Researcher: This site on a protein adenylyltransferase mixes hydrophobic side chains with acidic and basic ones, so a nanobody must cover greasy surface without stranding charges away from water.

The target is MNALIRSRKKQIEAFCKEWNIRELQVFGSVTTNNFGPQSDIDIVVDFPKGSRHTLIQLARMEEDLERIFGRRVDLLTRQAVEQSRNYIRKKSILASLEKVYGA

The starting nanobody is EVQLLESGGGEVQPGGSLRLSCAASGFTVSVYLMSWYRQAPGKQREWVSTIDTGGNTEYAESVKGRFTISRDNAKNTLYLQMSSLRAEDTAVYYCAKLDGPSPFTFGFRRSWGQGTLVTVKP

In silico complex, binder last:
Amino acid sequence: MNALIRSRKKQIEAFCKEWNIRELQVFGSVTTNNFGPQSDIDIVVDFPKGSRHTLIQLARMEEDLERIFGRRVDLLTRQAVEQSRNYIRKKSILASLEKVYGA
Amino acid sequence: EVQLLESGGGEVQPGGSLRLSCAASGFTVSVYLMSWYRQAPGKQREWVSTIDTGGNTEYAESVKGRFTISRDNAKNTLYLQMSSLRAEDTAVYYCAKLDGPSPFTFGFRRSWGQGTLVTVKP
Repeated sequence: MNALIRSRKKQIEAFCKEWNIRELQVFGSVTTNNFGPQSDIDIVVDFPKGSRHTLIQLARMEEDLERIFGRRVDLLTRQAVEQSRNYIRKKSILASLEKVYGA
Repeated sequence: EVQLLESGGGEVQPGGSLRLSCAASGFTVSVYLMSWYRQAPGKQREWVSTIDTGGNTEYAESVKGRFTISRDNAKNTLYLQMSSLRAEDTAVYYCAKLDGPSPFTFGFRRSWGQGTLVTVKP
């Protein structure tokens, strides 16, 4: 787990509790040796069954995460990843997930 | 080219009102999420309000009931009507266009204006 992610663990936990997030995972460069000072943080969140969120709420979640990490975050929902028709990217994302929060 | 130009800022007494405008060019405001943010001296930029493509609105708790976001599609302009202003509302106010999510990208991309200063005098 990247040191940046570890150092923000309590803030990530508070964020997940505030938004009722079941699981938060990271992927992409933050899980590799290619992660640098200008790298984005790619995040997948999963919600309890039956959860509903507006696009406004998703945009707010993304901004909250950018505040926590001090850099750009690309926020995805697990549902959006599963429903993507970009099968190459979907497979790559699902194969590289690293859990940060949840069961 | 996307451009956002905020205006309508100024000095106002506590309890006063101002209407901020954000003239947009290079895109149609009604087909994007449009937001207002603010940044007080020495603080991080904070979210104020958003209007979605269907006209639904959401507000930060600190401004709820005092501020109203709206748009005029004919003028391609976003507004923030501020009333019952307080000293803590002093900030530079920014208009933002939010792109996304899309079939080819996840997450949002924000385009920012230059900001307009609102000062609530003691």

Modeller: Every structure and outcome here is an unverified prediction from a structural model, not a measurement. Numbering is sequential along each chain rather than by an antibody scheme. Each variant is built on the template, the best design so far, and compared with it.

Researcher: Binder Leu33 touches target Leu55 and Ile56. In CDR3, Phe106 rests on target Leu76, Ala80 and Arg89, and Arg109 pairs with target Asp74. Does L33F/F106G/R109P give the target a stronger partner?

Modeller: No, a weaker one is predicted, with no reliable pose. Losing a ring and a salt bridge probably hurts, but the changes cannot be separated.

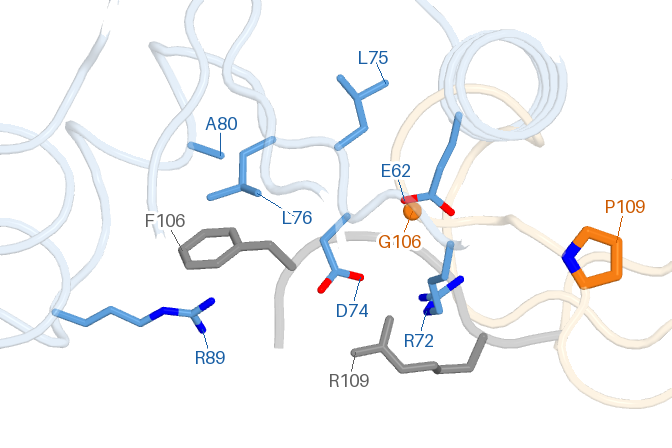
F106G/R109P overlaid on the template's pose near target Asp74 and Leu76, with old side chains gray, new ones orange and target residues blue. Each close-up shows one of several predicted models, with close polar atoms joined by dashes; the text counts only contacts that most of the models share.

Researcher: Binder Phe108 lies against target Leu58, Ala59 and Glu62, and binder Arg110 pairs with that glutamate. Does F106Y/F108H/R110Y, which also alters the ring on target Leu76, favour complex formation?

Modeller: Formation is predicted to be disfavoured. The new contacts are uncertain, but a more polar ring at 108 and the lost charge at 110 are plausible costs.

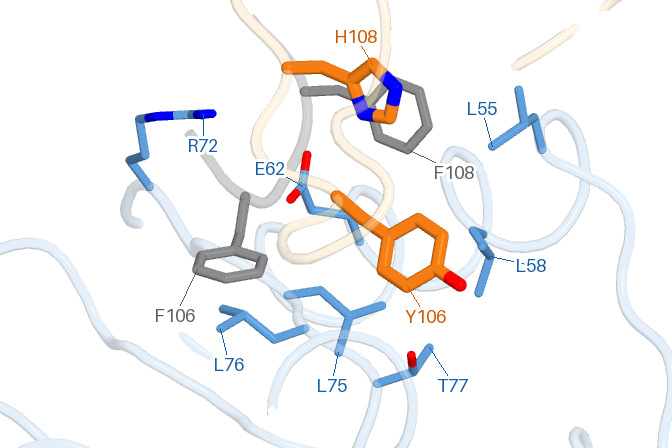
F106Y/F108H overlaid on the template's pose near target Leu58, Glu62 and Leu76.

Researcher: In CDR2, Asp52 and Glu58 touch target Ile56, and Glu58 also bonds to target Thr54 and Arg60. Does D52W/E58M disrupt association?

Modeller: Yes, disruption is predicted, and no clear pose emerges. Methionine cannot replace glutamate's polar bonds, and tryptophan may be too bulky.

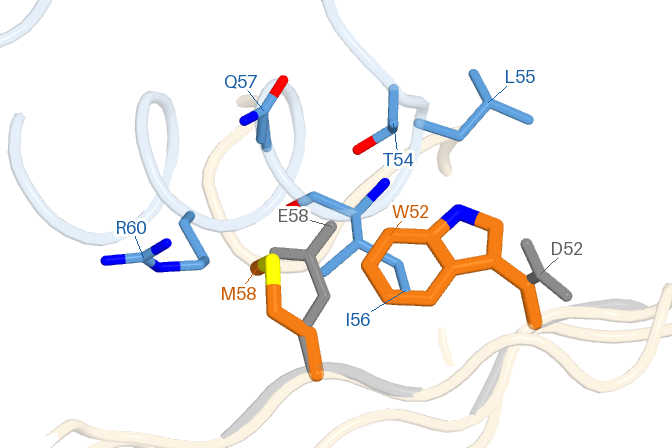
D52W/E58M overlaid on the template's pose near target Thr54, Ile56 and Arg60.

Researcher: F106V/F108W/R109L replaces the rings on target Leu76 and Leu58 and the partner of target Asp74. Is this a stronger binder or a weaker one?

Modeller: A weaker one is expected, its placement unresolved. Hydrophobic replacements may fail to match the original shapes, and leucine cannot form a salt bridge.

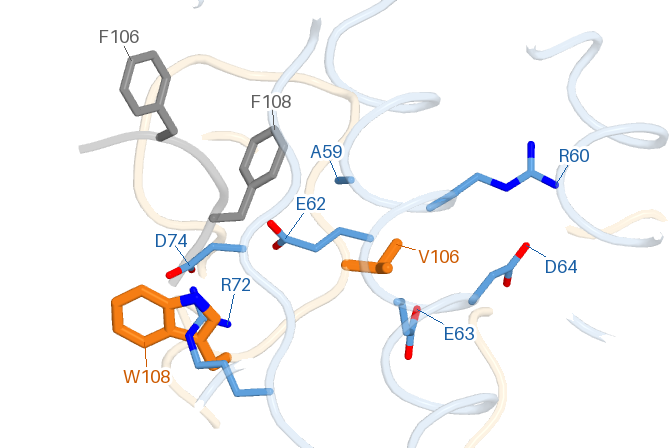
F106V/F108W overlaid on the template's pose near target Ala59, Glu62 and Asp74.

Researcher: Binder Gly107 makes a backbone hydrogen bond with target Leu75. L33Y/G107P/F108L changes it along with side chains on target Ile56 and Leu58. Which binds more tightly, variant or template?

Modeller: The template, by prediction. The variant has no dependable pose, but proline lacks an amide hydrogen and restricts the backbone, which could spoil that pairing.

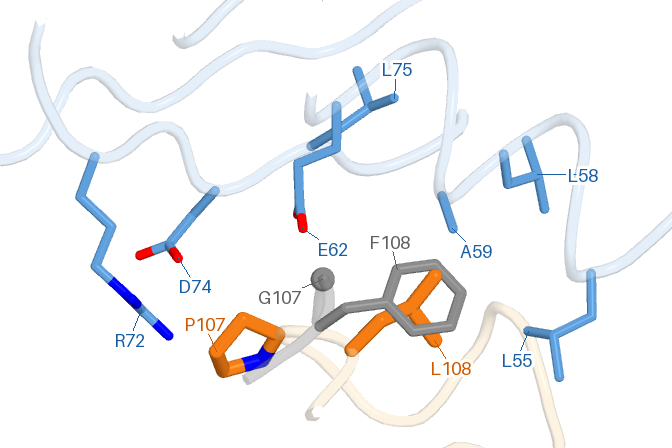
G107P/F108L near target Leu58, Glu62 and Leu75.

Researcher: Binder Asn56 only grazes target Ile56, while binder Phe106 meets target Leu76, Ala80 and Arg89. Does N56Y/F106Y make a stronger partner?

Modeller: Yes, it is predicted to be stronger, and becomes the template. Tyr56 packs against target Ile56, and Tyr106 keeps target Leu76. Extra coverage of the isoleucine may help, though either change could be responsible.

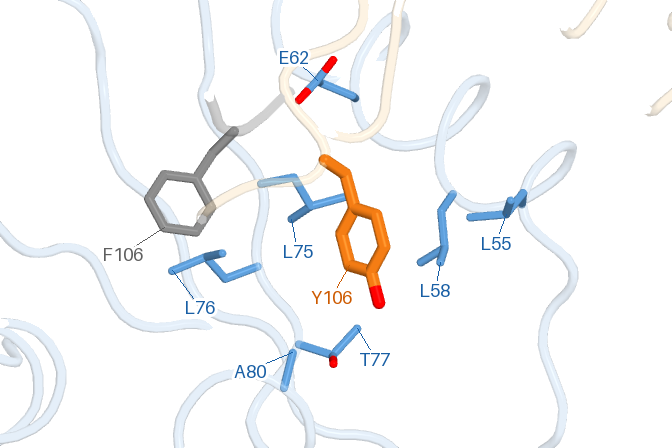
F106Y near target Leu75 and Leu76, with the old binder overlaid on the new pose.

Researcher: Binder Pro101 sits on target Leu55, and binder Phe104 brushes target Arg89. Is complex formation favoured by P101M/F104Q?

Modeller: It is strongly disfavoured in the model, with no settled pose. Proline's rigidity or phenylalanine's bulk may help shape CDR3.

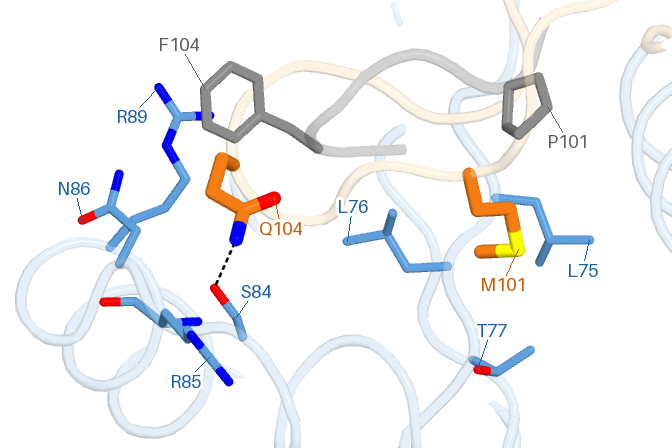
P101M/F104Q near target Leu76 and Arg89.

Researcher: Binder Thr50 and Tyr56 contact target Ile56, and binder Arg109 lies against target Arg72. Does T50L/Y56N/R109M disrupt association?

Modeller: Yes, severe disruption is predicted. Leucine might crowd the isoleucine, but without a trustworthy pose the cause stays open.

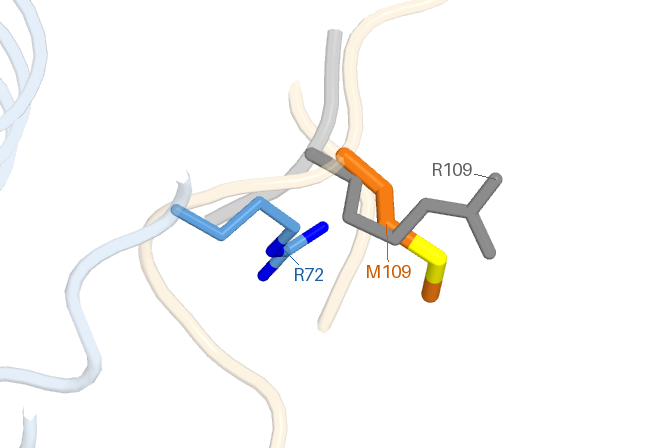
R109M overlaid on the template's pose beside target Arg72.

Researcher: Binder Thr105 has no lasting target contact. Is T105V a stronger binder or a weaker one?

Modeller: Neither; predicted binding is about equivalent, so the template stays. Valine reaches target Asp74 and Leu76, but added contact need not bring a gain.

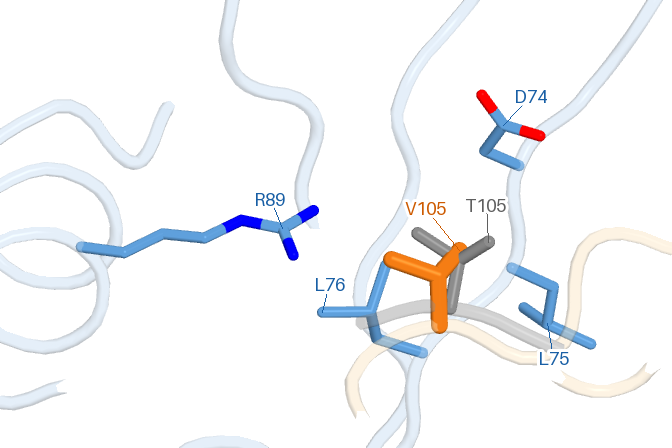
T105V beside target Asp74 and Leu76.

Researcher: Binder Leu98 scarcely reaches target Ala59. Which binds more tightly, L98R or the template?

Modeller: The template, by a wide predicted margin, and the variant has no convincing pose. So faint a contact hardly explains this; perhaps a long, charged side chain disturbs the packing of CDR3.

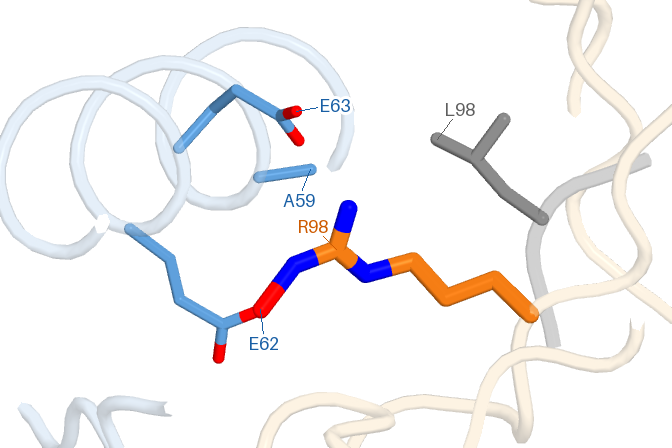
L98R near target Ala59, Glu62 and Glu63.

Researcher: Binder Arg110 now pairs with target Glu63 and bonds to the backbone of target Ala59. P101M/F104K/R110Y replaces it and the residues by target Leu55 and Arg89. Is that a stronger partner?

Modeller: No, a far weaker one is predicted, with uncertain contacts. Removing a positive charge from an acidic patch is a likely cost, as is loosening the loop.

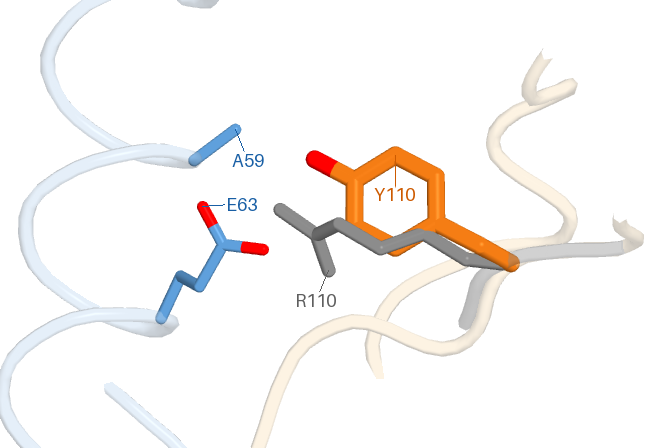
R110Y overlaid on the template's pose near target Ala59 and Glu63.

Researcher: E58M/F104P/F108W alters the hydrogen-bond partner of target Thr54, the ring skimming target Arg89 and the ring on target Leu58. Is complex formation favoured or disfavoured?

Modeller: Heavily disfavoured, the model suggests, with no firm pose. The lost bond, a constrained backbone or an oversized ring could each contribute.

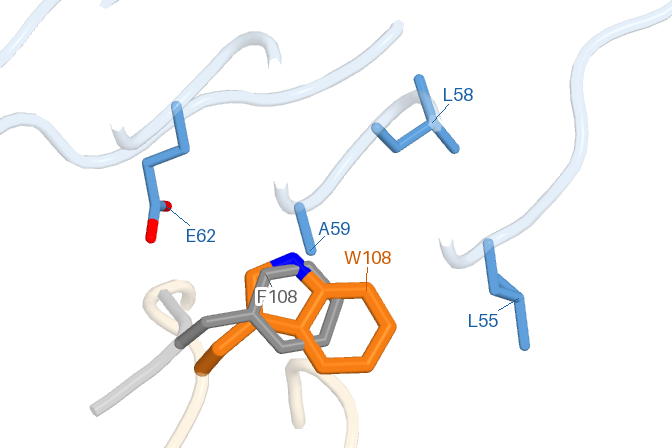
F108W near target Leu55, Leu58, Ala59 and Glu62.

Researcher: In this template, binder Gly107 only skims target Glu62, Asp74 and Leu75. Does G107R disrupt association?

Modeller: No, predicted association is greatly promoted, and this becomes the template. Arg107 forms salt bridges with target Asp40 and Asp74, which probably outweigh lying against the like-charged target Arg72. Binder Arg109 leaves that arginine, binder Thr105 gains a hydrogen bond to target Asp74, and binder Phe108 reaches target Leu55.

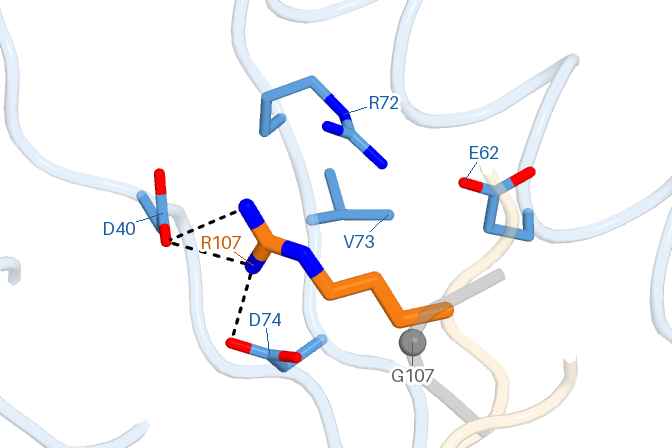
G107R near target Asp40, Arg72 and Asp74.

Researcher: Binder Tyr56 covers target Thr54 and Ile56, binder Pro101 meets target Leu55, and binder Thr105 touches target Asp74 and Leu76. Is Y56G/P101I/T105S stronger or weaker?

Modeller: Weaker, as modelled. Ser105 keeps threonine's contacts, but Gly56 hardly reaches target Ile56, and Ile101 leaves target Leu55 to graze target Arg72. The lost packing is a likely cause.

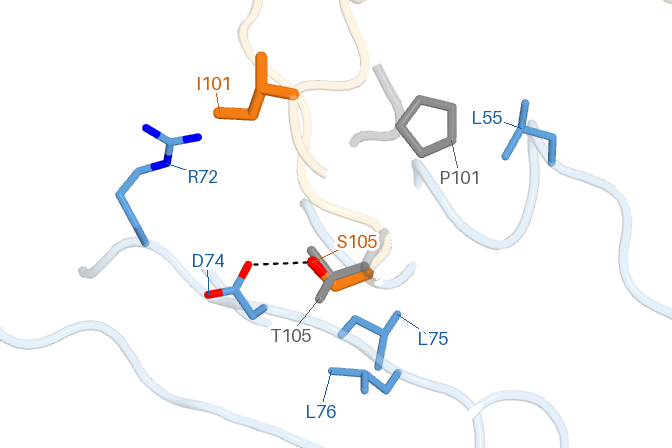
P101I/T105S near target Leu55, Arg72 and Asp74.

Researcher: Binder Val31, in CDR1, makes no steady contact. V31D/Y56N/T105S changes it along with those same residues on target Ile56 and Asp74. Which binds more tightly, variant or template?

Modeller: The variant is predicted to, and becomes the template. Asp31 makes no steady contact either, Asn56 just brushes target Ile56, and Ser105 retains the hydrogen bond to target Asp74. These contacts do not explain the gain, but they suggest binder Tyr56 is dispensable.

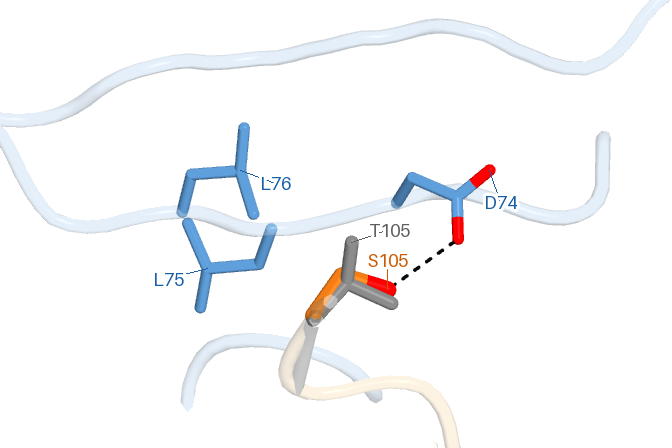
T105S beside target Asp74, Leu75 and Leu76.

Researcher: Binder Tyr106 now nestles among target Leu55, Leu58, Leu75 and Thr77, bonding backbone to backbone with Leu75. Binder Phe108 touches target Leu55, Ala59 and Glu62. Does Y106F/F108R give a stronger partner?

Modeller: No, a much weaker one is predicted, without a reliable pose. Arginine may bury a charge against hydrophobic surface, though the missing hydroxyl could also matter.

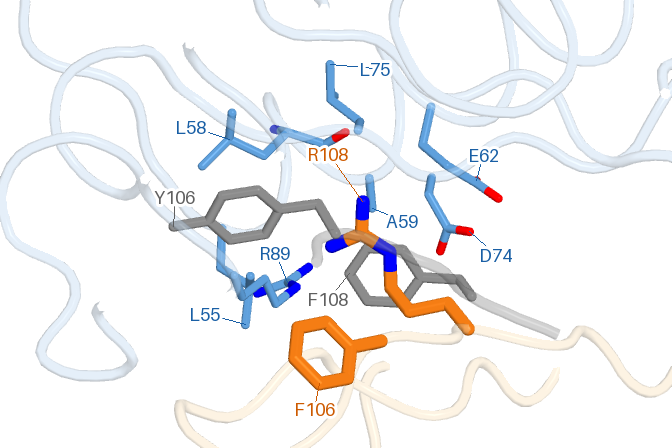
Y106F/F108R overlaid on the template's pose near target Leu55, Glu62 and Leu75.

Researcher: Which design is best overall?

Modeller: The one carrying V31D/T105S/F106Y/G107R, predicted to bind far better than the start, with a confidently modelled interface.

Its sequence is EVQLLESGGGEVQPGGSLRLSCAASGFTVSDYLMSWYRQAPGKQREWVSTIDTGGNTEYAESVKGRFTISRDNAKNTLYLQMSSLRAEDTAVYYCAKLDGPSPFSYRFRRSWGQGTLVTVKP

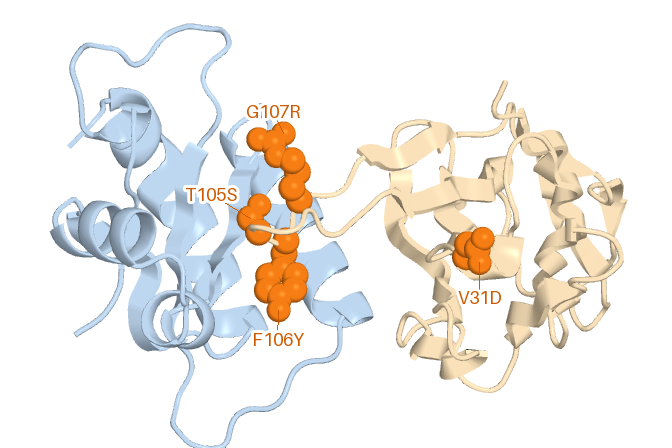
The whole final complex, target pale blue and binder pale orange, with side chains that differ from the start as orange spheres.

Researcher: What does this target want from a binder?

Modeller: The predictions favour a CDR3 that interleaves aromatic and positive side chains. Binder Tyr106 and Phe108 cover the hydrophobic patch around target Leu55. Binder Arg107, the clearest single gain, pairs with target Asp40 and Asp74, while binder Arg110 pairs with target Glu62 and Glu63. A small hydroxyl residue at binder position 105 also bonds to target Asp74.

Around these, binder Leu33, Thr50, Asp52 and Glu58 surround target Ile56, with Glu58 bonding to target Thr54. In the framework, Tyr37, Arg45 and Trp47 meet target Glu63, Arg67 and Arg60 respectively.

The predictions argue against arginine at binder position 98. They also favour keeping binder Glu58, Pro101, Phe104, Phe108, Arg109 and Arg110, although those are only replaced alongside other changes, so their individual importance is less certain.